# Fitting a minibinder to a helical surface

A binder for this site on cytokinin riboside 5'-monophosphate phosphoribohydrolase, from Veillonellaceae, has to deal with mixed chemistry. The target's helices and nearby loops expose alanine, leucine and phenylalanine beside charged aspartate, glutamate and arginine. Covering nonpolar surface is generally favorable, while taking water away from a charge carries a cost.

Target sequence: MTTYKNITVYCGSHFGNDGAFASLAARLGEALGKGGFHMIYGGGTVGLMGLAADAAMAAGGRVTGIIPRVFIEKEQAHRGITELLEVPDMVTRKQTLIESGDAFIVLPGGIGTLEELADTFSHYRIYAAPGSRPPILIANIDGIYDPLKVLFQNWLALGFIEKEDLSSIHFCSSLEEIMKILEK

Starting minibinder, 69 residues: MRKKRYAFRLKNGDFAFLFFDKIDEDGIEWYHVVVKDENGEYIAYRLSVEDPKFIEVMDAVDEVLIEVN

In silico complex, binder last:
Amino acid sequence: MTTYKNITVYCGSHFGNDGAFASLAARLGEALGKGGFHMIYGGGTVGLMGLAADAAMAAGGRVTGIIPRVFIEKEQAHRGITELLEVPDMVTRKQTLIESGDAFIVLPGGIGTLEELADTFSHYRIYAAPGSRPPILIANIDGIYDPLKVLFQNWLALGFIEKEDLSSIHFCSSLEEIMKILEK
Amino acid sequence: MRKKRYAFRLKNGDFAFLFFDKIDEDGIEWYHVVVKDENGEYIAYRLSVEDPKFIEVMDAVDEVLIEVN
């Protein structure tokens, strides 16, 4: 029996230049699919996002993609997943991604991935008590998010966030750490 | 055969993921190929269809799981 079923995954539209990122995306997708989790993501086929989705589907998992009309061509909408939901715009995409998830995984990525993380973090700070917030699991592989961790600590020290704001934020160094939290 | 992405199950039970990259100036197709090494870790390659590693992966295919434009 697991607390989390609907897992929103944020990740890059590129592969990056470190093979560990692709390895993690494939391993995570496979683990989510084999574990019976429902993967929810941005609906594209490019980069790490497409790899994670493909691995989840190959492992027999359910995958829902949420893609705005304007990005169907740019992100090359994934029509091989369980369900592809076309939404009118980025505002609706971001809101739907947040509302669909029981837990959130942030894989390596760039500015768009950071935006998705920040939006989710901000959303639950505003609308949920600390004990009611879903986990945000940040895959800090090869130190890609070390600067973000430092930034969050600086915000805490400077009084821009509170200790309880970080209670649902988990910087994970491995797939094993991520899955341990999801499988509670 | 030119789909943009494939997922295969290999004869050993592993998955392989292929993403179309380009056709080079000689008309040869290139793919990103993601497959497990002997230690079970996924490794990403960039391979032409003439590369021995690409041929090895294709020879090992047991089932096509995903085939998408």

The binder meets the site with its β-strands. Each round makes one or more swaps in the working design, the best so far, and is judged against it. All structures and outcomes here come from computation, and none has been measured in an experiment.

## Round 1

Swapping binder phenylalanine 19 to tyrosine gives a design that is predicted to bind more tightly. On strand 2, the phenylalanine rests against target Phe15 and Leu51. Tyrosine keeps Leu51, leaves Phe15 and hydrogen-bonds to target Asp54, so it seems suited to a border between nonpolar and charged surface. Binder Glu41 also gains a hydrogen bond to target Ser23. Tyr19 joins the working design.

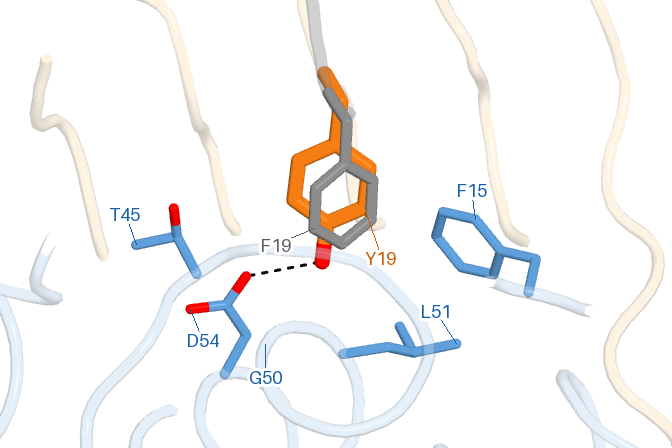
Phenylalanine 19 to tyrosine, with the old side chain gray, the new one orange, and target residues including Phe15, Leu51 and Asp54 blue. Only one of the repeated predictions is pictured each time, with dashes for its possible hydrogen bonds; the text follows the consensus of the predictions, so the two can differ.

## Round 2

Changing binder phenylalanine 20 to leucine leaves the ranking about the same. Neither side chain keeps a steady contact with the target. Neighbors along a strand usually point in opposite directions, so this one probably faces away. The working design keeps Phe20.

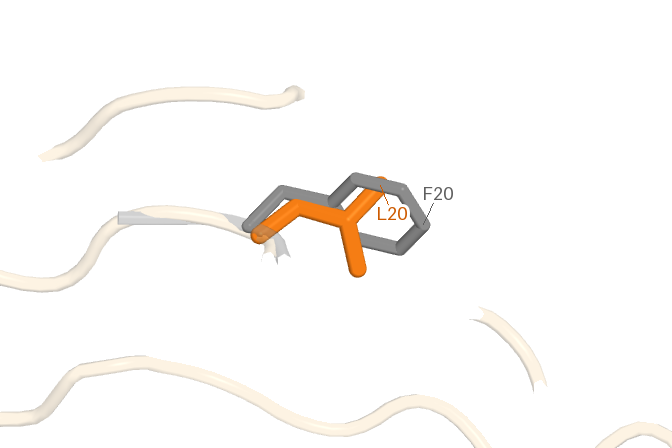
Phenylalanine 20 to leucine, with the old binder overlaid on the new pose and no target residue near enough to draw.

## Round 3

With binder tyrosine 19 changed to asparagine, the design ranks lower. Asparagine touches target Phe15 but loses Leu51 and the hydrogen bond to Asp54. Although an amide can donate hydrogen bonds, this one probably lacks the reach and nonpolar area of the ring. Tyr19 stays.

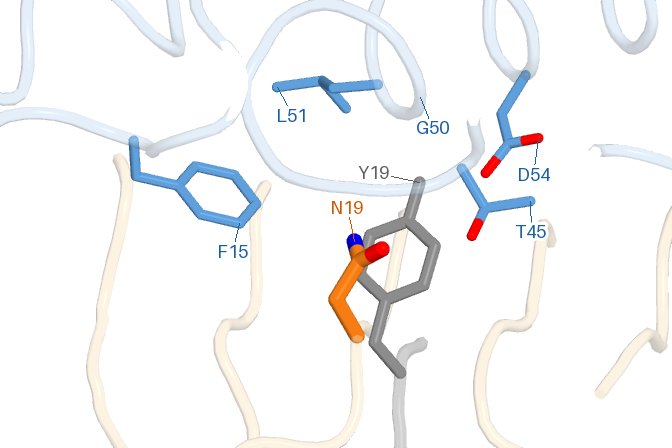
Tyrosine 19 to asparagine, near target Phe15, Leu51 and Asp54.

## Round 4

The swap of binder tyrosine 42 to glutamine makes a far poorer predicted binder. From strand 4, Tyr42 lies across target Ser23, Ala26 and Arg27, hydrogen-bonding to Glu30 and, through its backbone, to Ser23. Glutamine retains only the packing against Ala26 and Arg27. The pose shifts, and binder Arg5 loses its hydrogen bonds to the backbone of target Thr45 and Gly50. A flexible amide appears to be a poor substitute for the broad ring, and the swap is dropped.

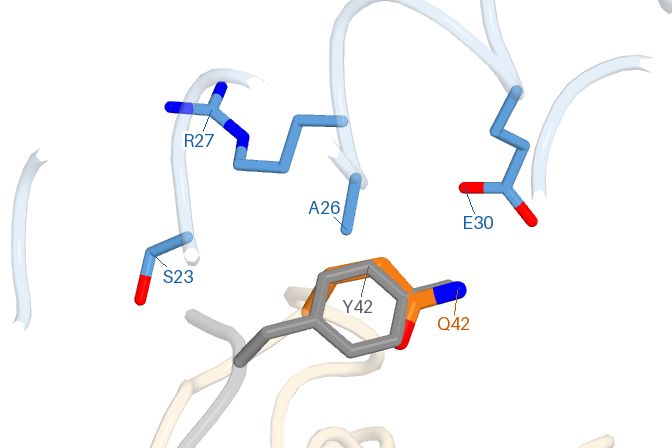
Tyrosine 42 to glutamine, beside target Ser23, Ala26, Arg27 and Glu30.

## Round 5

Taking binder tyrosine 42 to arginine also ranks far lower. The binder cannot be placed reliably on the target, so there are no new contacts to interpret. Arginine could in principle pair with target Glu30, but it would also bring positive charge near Arg27. Tyr42 remains.

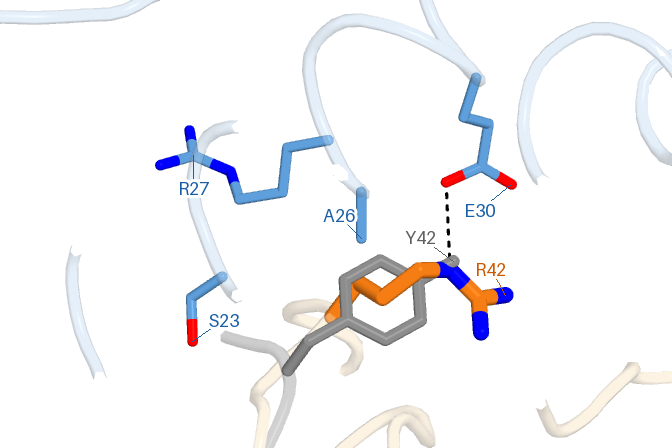
Tyrosine 42 to arginine, with target Ser23, Ala26, Arg27 and Glu30.

## Round 6

When binder glutamate 41 goes to tyrosine, the variant underperforms in silico. Glu41, on strand 4, forms a salt bridge with target Arg27 and a hydrogen bond with Ser23, whereas tyrosine finds no lasting partner. Losing these polar links is the likely cost, and Glu41 is kept.

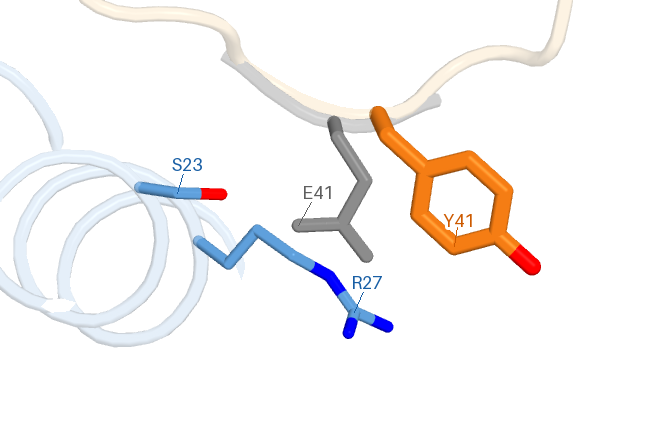
Glutamate 41 to tyrosine, with target Ser23 and Arg27.

## Round 7

A variant that changes binder glutamate 41 to isoleucine is predicted to bind more weakly. Isoleucine only grazes target Ser23 and cannot pair with Arg27, so it is set aside. The Ser23 hydrogen bond also disappears in round 2, with no clear penalty, which suggests that charge pairing is the more valuable part of what glutamate does.

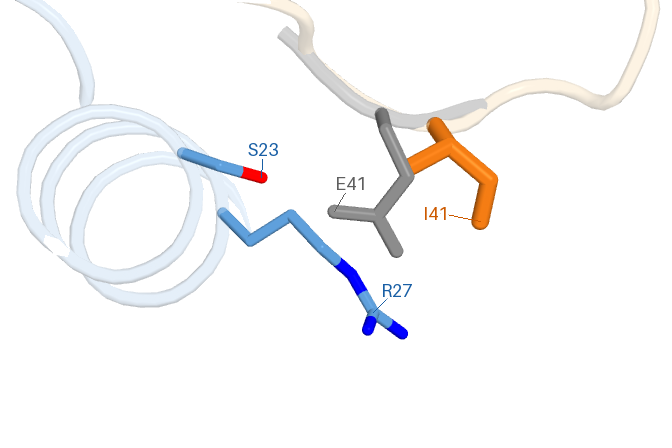
Glutamate 41 to isoleucine, near target Ser23 and Arg27.

## Round 8

Swapping binder tyrosine 42 to phenylalanine ranks about level with the working design. The ring lies against target Ala26, Arg27 and Glu30 without tyrosine's hydrogen bonds. As in round 4, the pose shifts and binder Arg5 loses its bonds to the target backbone, so those changes alone are unlikely to explain glutamine's large drop. The comparison suggests that the aromatic ring matters more here than the hydroxyl. With nothing gained, Tyr42 stays.

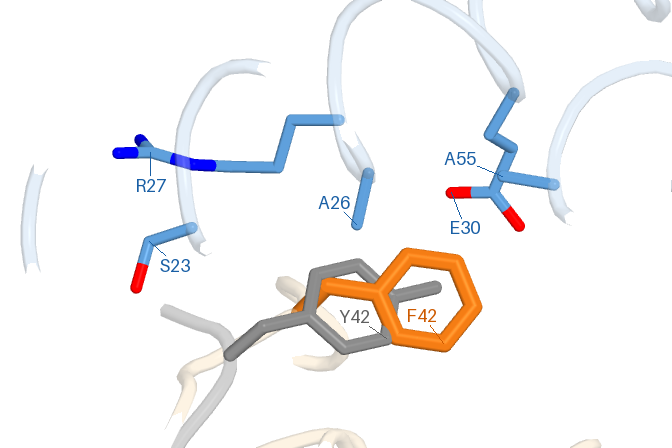
Tyrosine 42 to phenylalanine, among target Ser23, Ala26, Arg27, Glu30 and Ala55.

## Round 9

Together, binder glutamate 41 to tryptophan and isoleucine 66 to histidine underperform by a wide margin in silico. No dependable binding geometry emerges. The pair removes the charged partner of target Arg27 and alters a strand 5 residue that sits against target Asp54. Earlier rounds make the loss of Glu41 a plausible contributor, but the effects cannot be separated. Neither swap is kept.

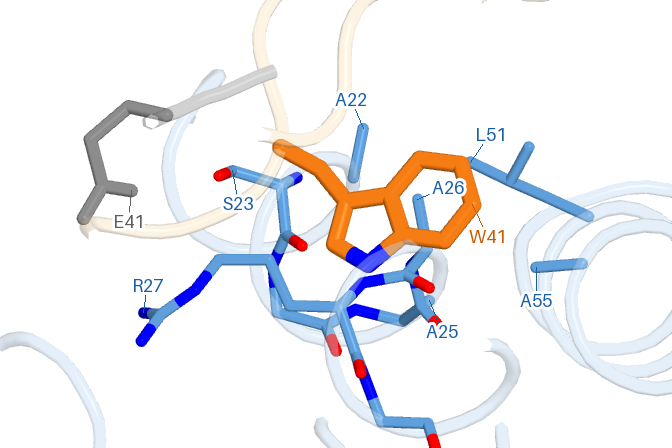
Glutamate 41 to tryptophan, overlaid on the earlier design's pose, with target residues including Ser23, Ala26 and Arg27.

## Round 10

Predicted binding is far weaker after changing binder phenylalanine 17 to aspartate. This strand 2 ring covers target Leu51, Asp54, Ala55 and Ala58, and without it the binder's placement becomes uncertain. Aspartate would put a negative charge on a mostly nonpolar patch next to another aspartate, which probably explains the result. Phe17 is retained.

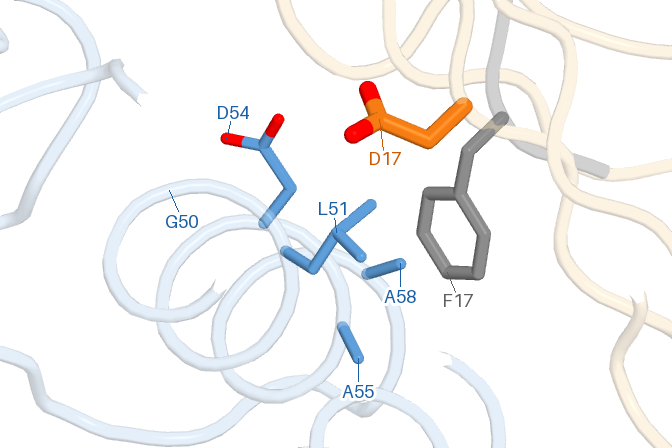
Phenylalanine 17 to aspartate, with target Leu51, Asp54, Ala55 and Ala58.

## Round 11

Combining binder phenylalanine 15 to leucine with histidine 32 to glutamate yields a poorer predicted binder. On strand 2, leucine still meets target Glu30 and Ala58 but no longer reaches Ala59, and binder Phe17 loses touch with target Ala58. On strand 3, Glu32 contacts the target's Phe15, where histidine has no steady contact. Reduced coverage of the alanines may be the cost, though either swap could contribute. Both are discarded.

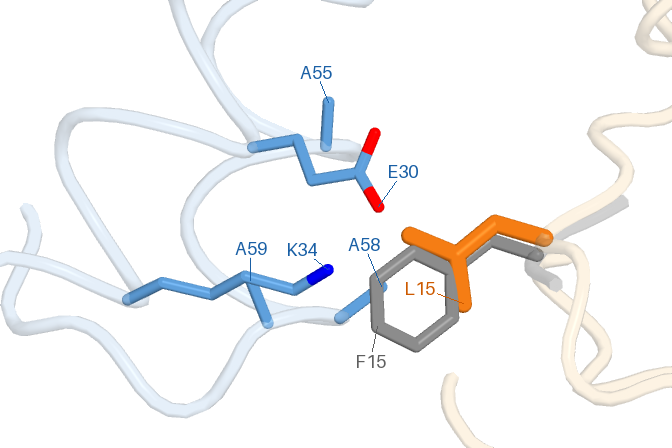
Phenylalanine 15 to leucine, near target Glu30, Ala58 and Ala59.

## Round 12

Binder phenylalanine 15 to leucine, now paired with glycine 40 to aspartate, again ranks lower. Leucine once more falls short of target Ala59. On strand 4, Gly40 brushes target Arg27, but aspartate makes no steady contact despite its complementary charge. The swap shared with round 11 casts suspicion on leucine, although neither round tests it alone. The working design is unchanged.

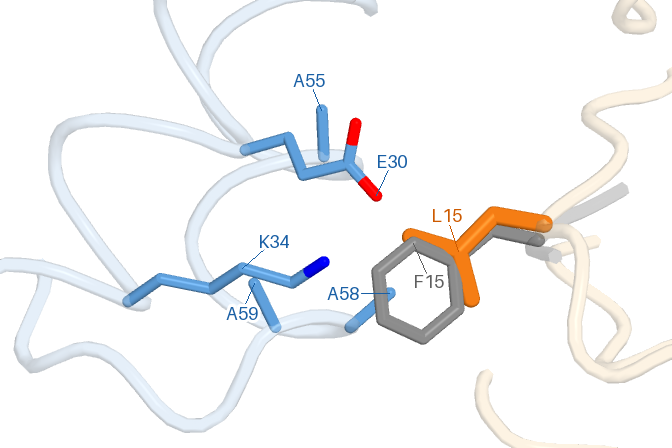
Phenylalanine 15 to leucine, with target Glu30, Lys34, Ala55, Ala58 and Ala59.

## Round 13

Changing binder glycine 40 to glutamine and alanine 44 to proline produces a variant that outperforms the working design in silico. Like glycine, Gln40 only skims target Arg27. Further along strand 4, Pro44 settles against target Gly19 and Ala22, where alanine has no steady contact, and binder Tyr19 picks up target Phe15. Proline's compact ring may fit well against such small residues, but its share of the gain is not isolated. Both swaps are carried forward.

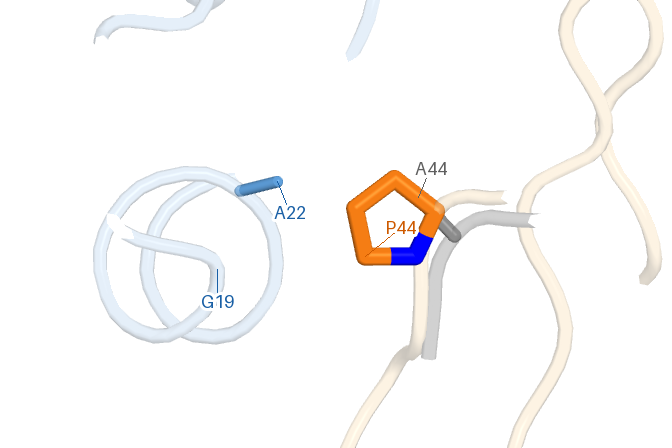
Alanine 44 to proline, beside target Gly19 and Ala22.

## Round 14

The design ranks far lower with binder arginine 5 changed to leucine and tyrosine 19 to isoleucine. In the working design, Arg5 on strand 1 hydrogen-bonds to the backbone of target Thr45 and forms a salt bridge with Asp54, which also accepts a hydrogen bond from binder Tyr19. The variant has no trustworthy modelled pose. Neither new side chain can satisfy a carboxylate, so leaving Asp54 unpartnered is one possible cause. Both swaps are rejected.

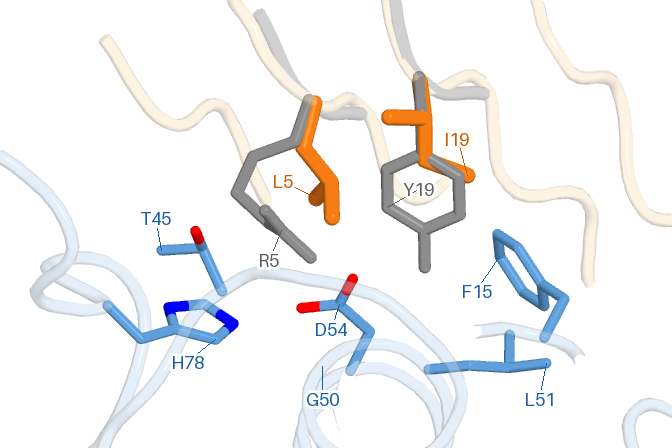
Arginine 5 to leucine and tyrosine 19 to isoleucine, overlaid on the earlier design's pose near target Phe15, Thr45, Leu51 and Asp54.

## Round 15

Swapping binder valine 34 to phenylalanine makes a better predicted binder. From strand 3, valine reaches only target Leu51. The ring keeps that contact and extends to target Phe15 and Ala22, probably filling nonpolar space that valine leaves open. Phe34 enters the working design.

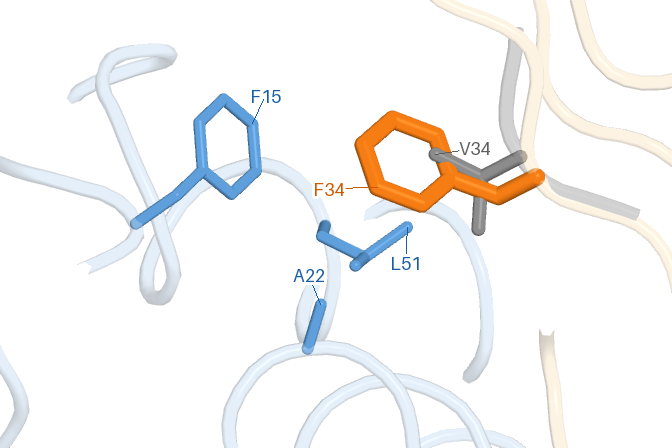
Valine 34 to phenylalanine, among target Phe15, Ala22 and Leu51.

## Round 16

Changing binder phenylalanine 17 to tyrosine is predicted to weaken binding. The ring still covers target Leu51, Asp54 and Ala55 and adds a hydrogen bond to Glu30, but it loses Ala58. The new bond may not repay the cost of burying a hydroxyl and disturbing the packing. Set beside round 1, this shows how the same swap depends on its surroundings. Phe17 stays.

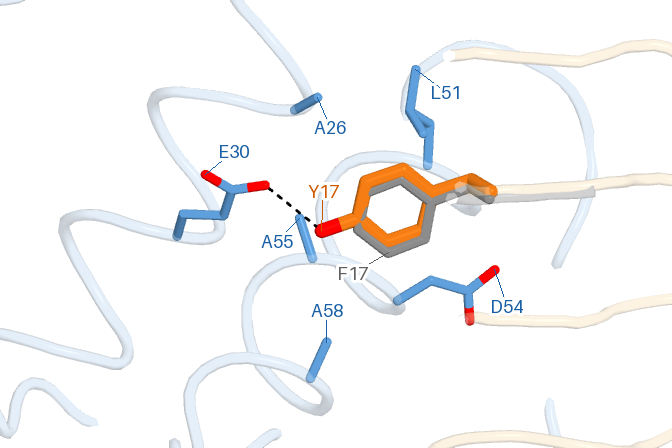
Phenylalanine 17 to tyrosine, with target Glu30, Leu51, Asp54, Ala55 and Ala58.

## Round 17

Binder lysine 36 to arginine, together with tyrosine 42 to serine, gives a much poorer predicted binder. On strand 3, arginine preserves lysine's salt bridge with target Glu30 but comes close to the positive Arg27. Serine holds on to target Ser23 while losing Ala26, Arg27 and Glu30, and binder Glu41 loses its links to target Ser23 and Arg27. A penalty for removing the ring would fit the other swaps at position 42, though repulsion may add to it. Neither swap is adopted.

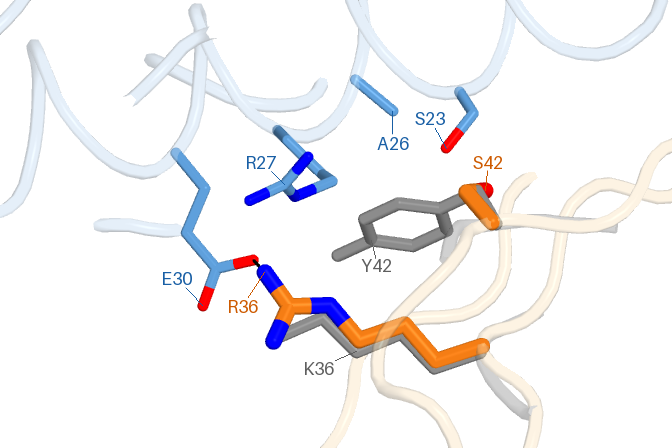
Tyrosine 42 to serine and lysine 36 to arginine, near target Ser23, Ala26, Arg27 and Glu30.

## The resulting design

The best design overall comes from round 15 and is predicted to bind far more tightly than the start. It carries phenylalanine 19 to tyrosine, valine 34 to phenylalanine, glycine 40 to glutamine and alanine 44 to proline, and its interface is modelled with confidence.

Final sequence: MRKKRYAFRLKNGDFAFLYFDKIDEDGIEWYHVFVKDENQEYIPYRLSVEDPKFIEVMDAVDEVLIEVN

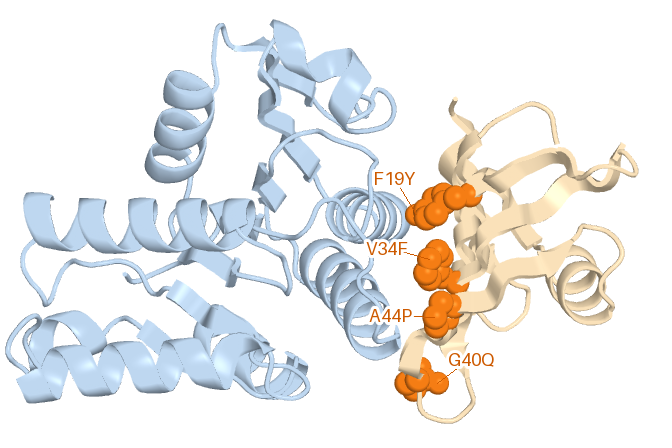
The final complex, with the target pale blue, the binder pale orange and the side chains that differ from the start as orange spheres.

## What this target wants from a binder

The predictions favor aromatic rings over the target's nonpolar patches. Binder Phe17 covers target Leu51, Ala55 and Ala58, while binder Phe15 extends that coverage to Ala59. Binder Phe34 spans target Phe15, Ala22 and Leu51. At binder position 42, tyrosine or phenylalanine serves about equally against target Ala26 and Arg27. Binder Leu65, Ile66 and Pro44 add further packing, with the proline tested only alongside Gln40.

The predictions also favor partners for the surrounding charges: binder Arg5 and Tyr19 for target Asp54, and binder Glu41 for target Arg27. Binder Lys36 pairs with target Glu30, though its contribution is never tested alone.

The swaps to avoid, as computed here, are a charge or hydroxyl at binder position 17, a short polar side chain at 19, a nonaromatic polar one at 42, and a bulky uncharged one at 41. An added hydrogen bond appears most useful where the ring that offers it still fits the surface beneath.